Mutating a nanobody against the flagellar regulator FlhC

The target is the flagellar transcriptional regulator FlhC from Enterobacter cloacae subsp. cloacae.

Target sequence: MCGEKSLLQEIDEVNIAMGLISLGARMQVLESETSLSRRRLLRLYKELRGCPPPKGMLPFSEDWFMSWEQNIHSSMFYNIYLYLKKTEQGRSIEMLMKTYRLYLEQCSTCSDEKPVLGLTRAWTLLRFIDCGIISRKACSVCGGGFIVTTEFIKNPFTCSLCSPPSRALKKSQVSNTGLLGTFAAPEIMTA

Starting nanobody, numbered sequentially along the chain: QGQLVESGGGLVQPGGSLRLSCADAGSDSTRIFMGWYRQAPGKERELVARIFDDGTIEYADFVKGRFTISRDNAKSTLYLQMNSLKPEDTAMYYCAKVEEDRRYRLTRYWGQGTRVTVSA

All structures here are predictions, and every effect on binding is estimated by scoring the modelled interface rather than by measurement.

The first candidate carries Arg103Met in the binder's CDR3, and it ranks lower than the starting design. Arg103 hydrogen bonds to the backbone of target Glu31 and Thr34, while its own backbone bonds to target Ser32. Methionine keeps only the Ser32 bond. It has much of arginine's length but no side-chain hydrogen bond donor, which probably accounts for the drop. The starting design remains the running best.

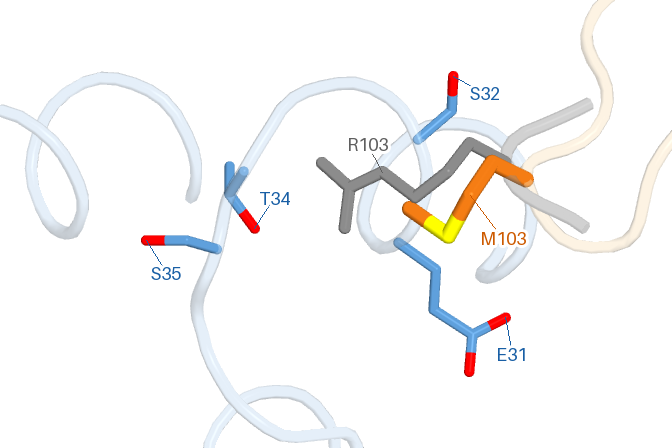
Arg103Met beside target Glu31, Ser32, Thr34 and Ser35, with the old side chain in gray, the new one in orange and target residues in blue. Each close-up shows one of several predicted models, with close polar atoms joined by dashes; the discussion ignores those that don't recur across predictions.

With Asp101Ser, also in CDR3, predicted affinity increases. Neither side chain makes a lasting contact with FlhC, but elsewhere the binder's framework residue Leu47 gains a backbone-to-backbone hydrogen bond with target Glu151. Removing a negative charge next to binder Glu99 and Glu100 may let the loop settle differently, although the contacts give no direct explanation. This candidate becomes the running best.

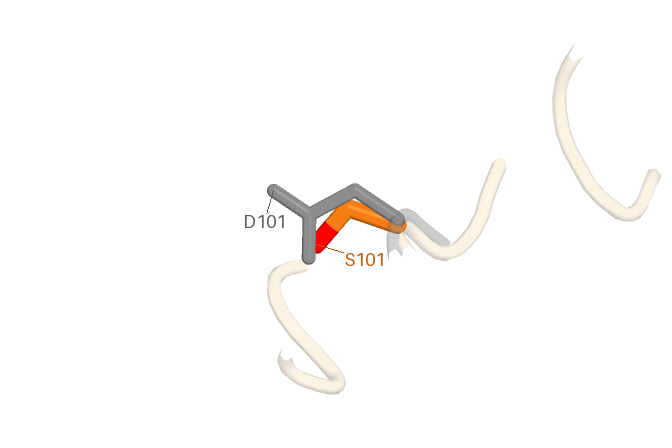
Asp101Ser, with no target residue near enough to draw.

Ser29Ala, in CDR1, leaves the ranking essentially unchanged. Position 29 does not engage the target with or without its hydroxyl. Binder Tyr104 loses a hydrogen bond to target Glu31 and its packing against target Ser32, apparently at little cost. The mutation is not kept.

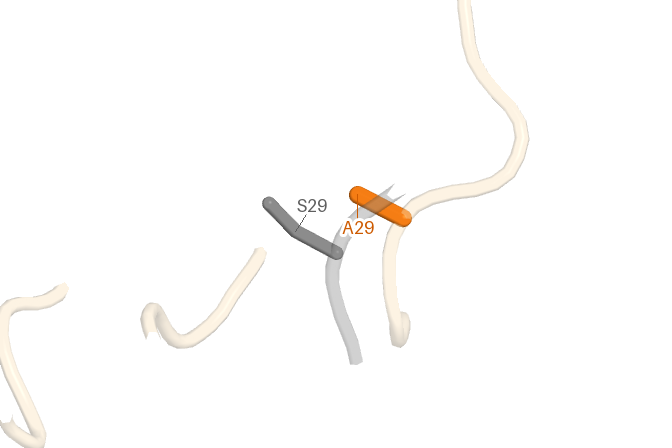
Ser29Ala, with no target residue within drawing range.

The next candidate, Tyr104Lys in CDR3, is far inferior by the score. In the running best, the tyrosine lies against target Gln28, Glu31, Ser32 and Leu58, hydrogen bonds to Glu31, and bonds through its backbone to target Arg127. With lysine, the nanobody cannot be placed reliably, so there are no new contacts to interpret. A thin, flexible, charged chain is probably a poor substitute for a broad ring on this surface. Tyr104 stays.

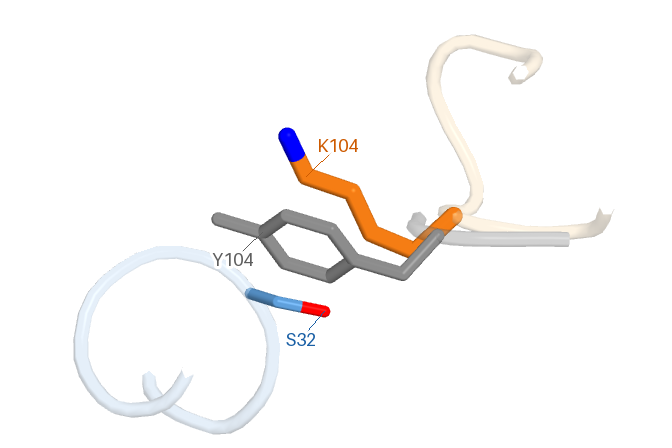
Tyr104Lys near target Ser32, with the previous binder superimposed on the new pose.

Thr107Tyr, further along CDR3, ranks about level with the running best. The threonine only grazes target Cys131, and the larger tyrosine finds no consistent partner. Elsewhere, binder Glu44 gains a salt bridge with target Lys137, and binder Leu47 shifts its packing from target Phe152 to Glu151. Binder Tyr104 loses its packing against target Ser32, and binder Arg108 its bond to the backbone of target Gly132. These changes may roughly cancel, and Thr107 is retained.

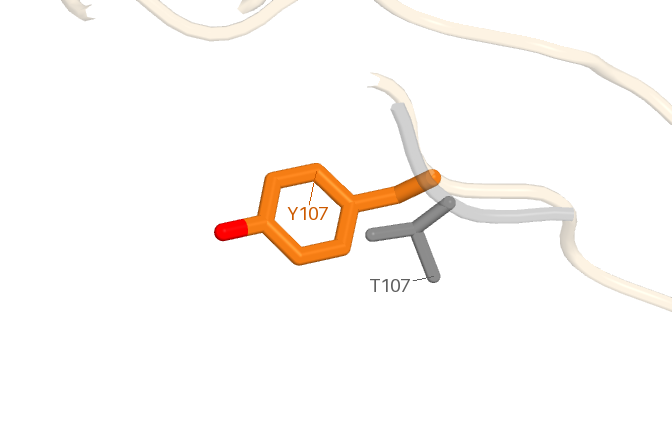
Thr107Tyr, with no target residue close enough to show.

Predicted affinity decreases with Ser29Ala + Arg102Tyr + Thr107Ser, spread over CDR1 and CDR3. Of the old residues only Thr107 brushes the target, at Cys131, and none of the new ones holds a contact. Binder Leu47 loses its backbone bond with target Glu151, and binder Tyr104 no longer rests on target Leu58. The harm therefore seems indirect. Ser29Ala is neutral alone, which casts suspicion on the CDR3 changes or the combination, and all three are dropped.

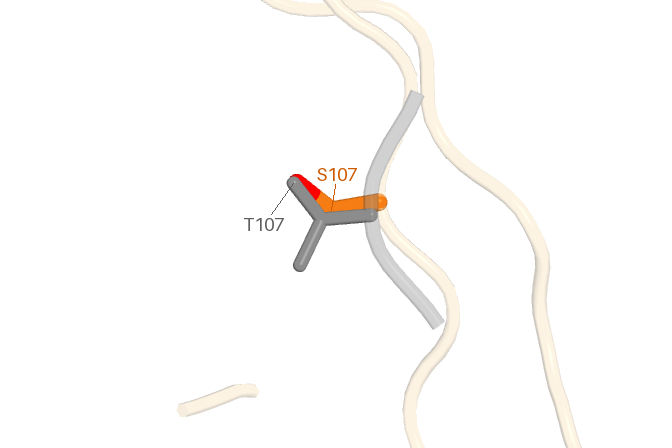
Thr107Ser from the triple mutation, with no target residue near enough to appear.

Arg50Lys + Tyr104Thr + Arg108Tyr ranks far lower. Before the change, Arg50 in CDR2 forms a salt bridge with target Glu62, and Arg108 in CDR3 pairs with target Glu151 and bonds to the backbone of target Gly132. The Tyr104 ring also goes, replaced by a short branched side chain, and the prediction yields no trustworthy binding arrangement. This agrees with Tyr104Lys, but any of the three mutations could contribute. The running best is unchanged.

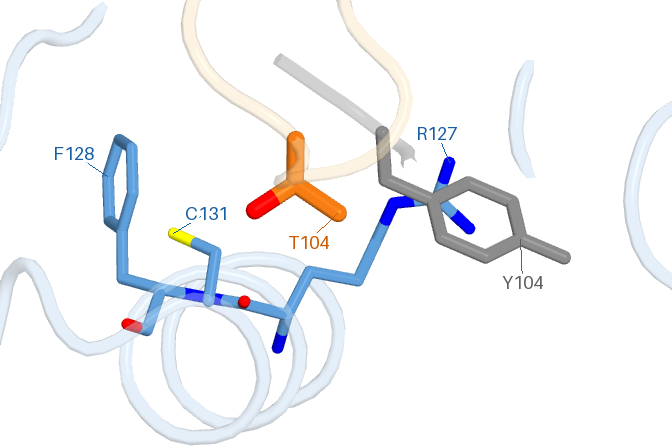
Tyr104Thr with target Arg127, Phe128 and Cys131, the previous binder overlaid on the new pose.

Asp28Ser + Phe52Glu + Arg103Lys alters each CDR, and predicted affinity decreases sharply. Binder Asp28 has no regular partner, but Phe52 lies against target Phe60 and Ser61, and Arg103 hydrogen bonds with target Ser32. The mutant's placement is too uncertain to read. A carboxylate is plausibly a poor neighbour for the Phe60 ring, and lysine offers fewer hydrogen bonding options than arginine, though neither effect is isolated. The candidate is set aside.

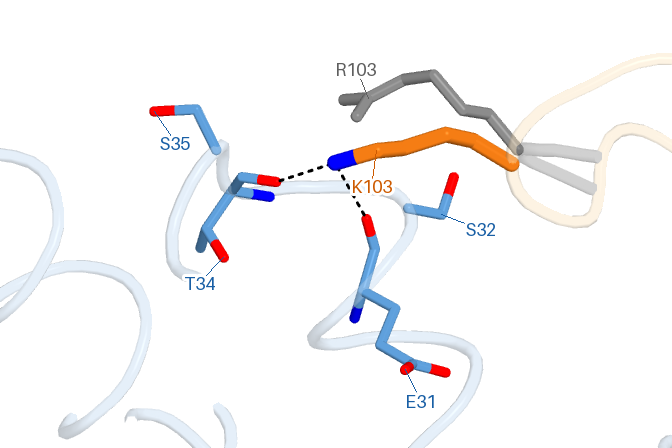
Arg103Lys beside target Glu31, Ser32, Thr34 and Ser35.

Ile32Val + Phe33Ile + Phe52Met, in CDR1 and CDR2, is slightly superior by the score. Val32 only skims target Phe60, where Ile32 packs against it. Position 33 moves from target Ile133 to Phe60, while Met52 keeps the contact with target Ser61 and gives up Phe60. Meanwhile binder Arg31 gains packing against target Met57 and Phe60 and a hydrogen bond to the backbone of target Leu58. The smaller side chains may let CDR1 sit closer, but no single mutation can take the credit. All three pass into the running best.

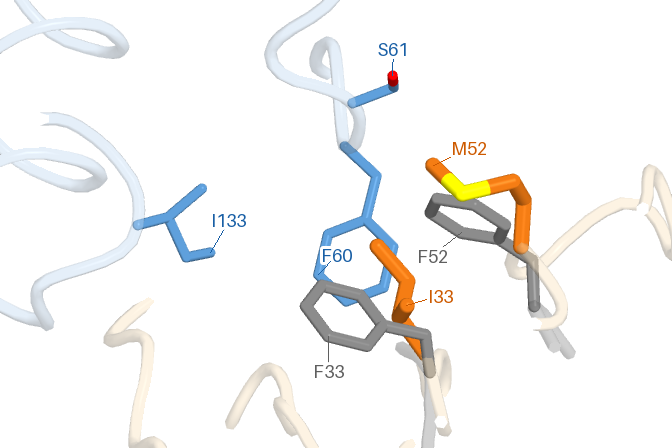
Phe52Met and Phe33Ile with target Phe60, Ser61 and Ile133.

Arg31Ile, in CDR1, ranks far lower. It removes the arginine that now lies along target Met57 and Phe60 and bonds to the Leu58 backbone, and no dependable pose remains. Arg31 also sits near the like charge of target Arg127, so a neutral replacement might seem attractive. The result suggests that arginine's reach and hydrogen bonding outweigh that repulsion, and Arg31 is kept.

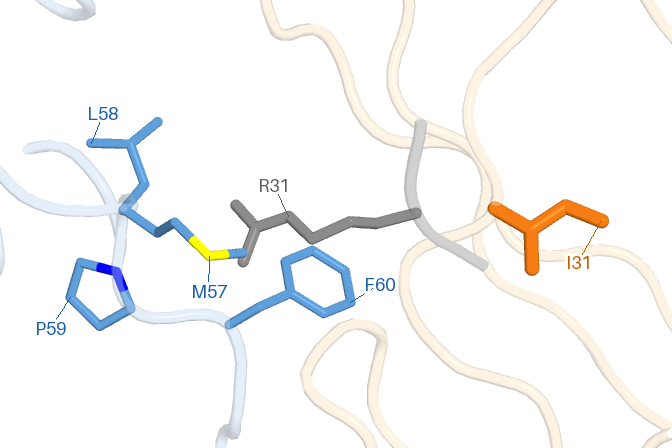
Arg31Ile with target Met57, Leu58, Pro59 and Phe60.

Ile33Tyr, in the same loop, ranks higher. Both residues pack against target Phe60, but with tyrosine, binder Val98 also reaches Phe60 and binder Arg108 gains packing against target Ile133. An aromatic ring can cover more of a phenylalanine than isoleucine can, and here it may help close up the surrounding hydrophobic patch. Tyr33 joins the running best.

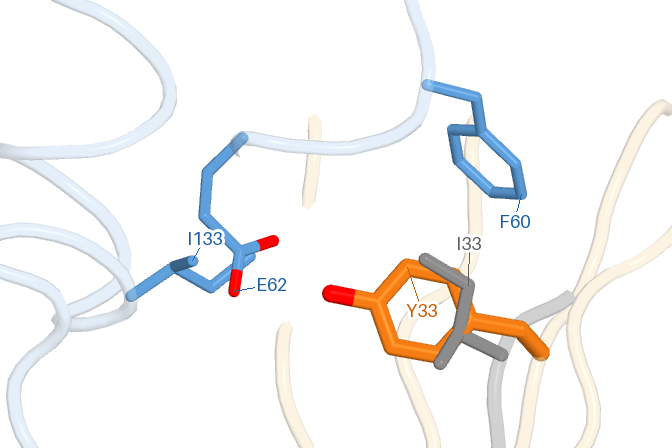
Ile33Tyr with target Phe60, Glu62 and Ile133.

The candidate Tyr33Arg + Met52Glu + Glu58Asn is inferior by the score. Arg33 still lies against target Phe60 and adds a hydrogen bond to its backbone and a salt bridge with target Glu62. In CDR2, Asn58 removes a negative charge near target Asp63, but Glu52 loses the contact with target Ser61. Binder Glu44 gains a hydrogen bond to target Asn155, whereas binder Leu47 loses its hold on target Glu151 and Phe152, and binder Arg50 its salt bridge with Asp63. The new polar contacts apparently do not repay the losses, and nothing is carried forward.

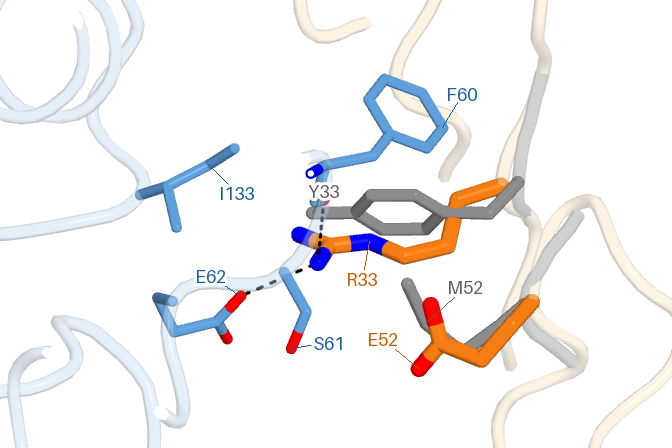
Tyr33Arg and Met52Glu with target Phe60, Ser61, Glu62 and Ile133.

Arg31Ile + Tyr104Val + Leu106Gln brings a large decrease in predicted affinity. Besides removing the Arg31 and Tyr104 side chains, it puts a polar amide in CDR3 where leucine nestles among target Phe60, Arg127, Phe128 and Cys131. The complex cannot be modelled with confidence. Arg31Ile alone has that effect in an earlier design, so the separate costs of the other two mutations are unknown. The running best stands.

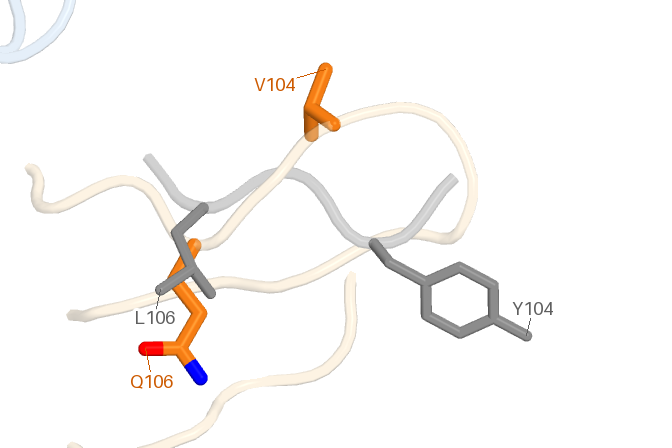
Tyr104Val and Leu106Gln, with the previous binder superimposed on the new pose and no target residue in drawing range.

Arg31Ile by itself, now in the design containing Tyr33, is far inferior by the score. The arginine's contacts with target Met57, Leu58 and Phe60 again give way to an uncertain placement. The added packing that comes with Tyr33 seems unable to compensate, and Arg31 stays.

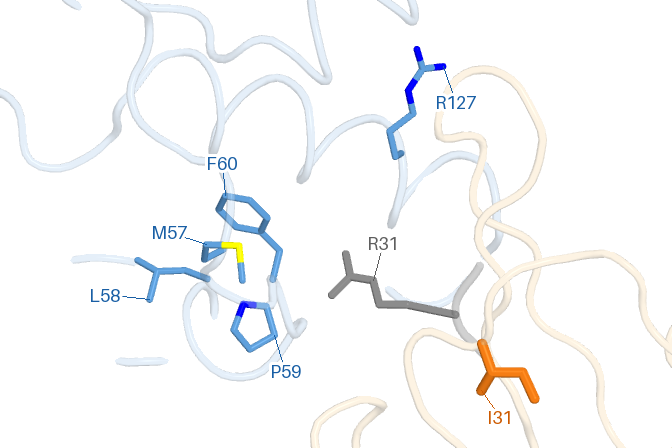
Arg31Ile with target Met57, Leu58, Pro59, Phe60 and Arg127.

Ser29Ala + Val32Ile + Glu58Asn ranks far lower. Binder Ser29 has no stable contact, Val32 lightly meets target Phe60, and Glu58 sits near the like charge of target Asp63, yet the mutant has no reliable pose. The contacts do not explain so large a fall. Isoleucine at position 32 is tolerated in the starting design, so any harm from it would have to depend on the other changes. The candidate is discarded.

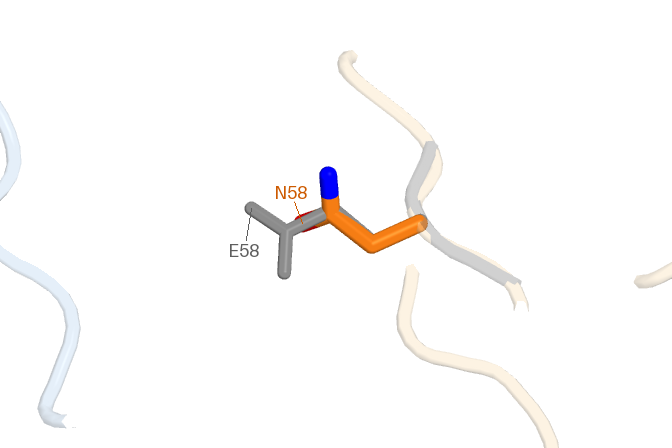
Glu58Asn, with the previous binder overlaid on the new pose and no target residue close enough to draw.

The best design overall carries Ile32Val + Phe33Tyr + Phe52Met + Asp101Ser relative to the start. It ranks far higher than the starting nanobody, and its interface is predicted with confidence.

Final sequence: QGQLVESGGGLVQPGGSLRLSCADAGSDSTRVYMGWYRQAPGKERELVARIMDDGTIEYADFVKGRFTISRDNAKSTLYLQMNSLKPEDTAMYYCAKVEESRRYRLTRYWGQGTRVTVSA

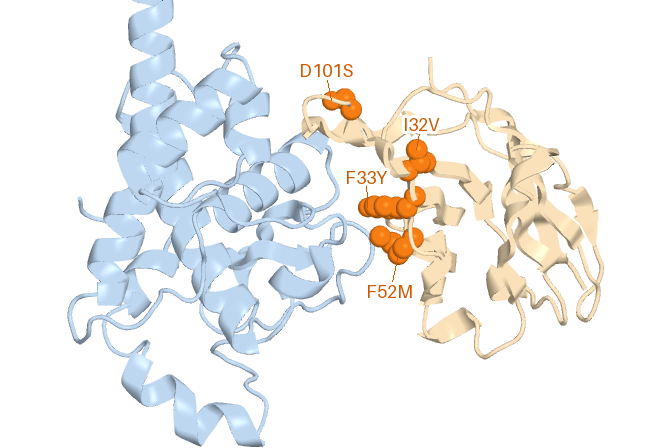
The whole final complex, with FlhC in pale blue, the nanobody in pale orange and the side chains that differ from the start as orange spheres.

The predictions favor a binder that surrounds target Phe60 and covers the nearby Phe128, Cys131 and Ile133. On the binder, this means tyrosine over isoleucine at position 33, with nonpolar Val98 and Leu106 alongside. The clearest requirements are the long, hydrogen bonding arginine at binder position 31 and the aromatic tyrosine at 104, followed by arginine at 103 to engage the target backbone from Glu31 to Thr34.

Around this core, the favored design pairs binder Arg50 with target Glu62 and Asp63, binder Glu100 with target Arg127, binder Arg105 with target Glu33, and binder Arg108 with target Glu151. Framework Tyr37 and Leu47 meet target Glu151 and Phe152. None of these binder residues is tested alone. Serine is preferred to aspartate at binder position 101, despite having no steady contact.

The predictions argue against giving up Arg31 to relieve a charge repulsion, removing the Tyr104 ring, or stripping the hydrogen bond donors from position 103. More tentatively, because the evidence comes from combined mutations, they favor an uncharged, hydrophobic side chain over glutamate at binder position 52.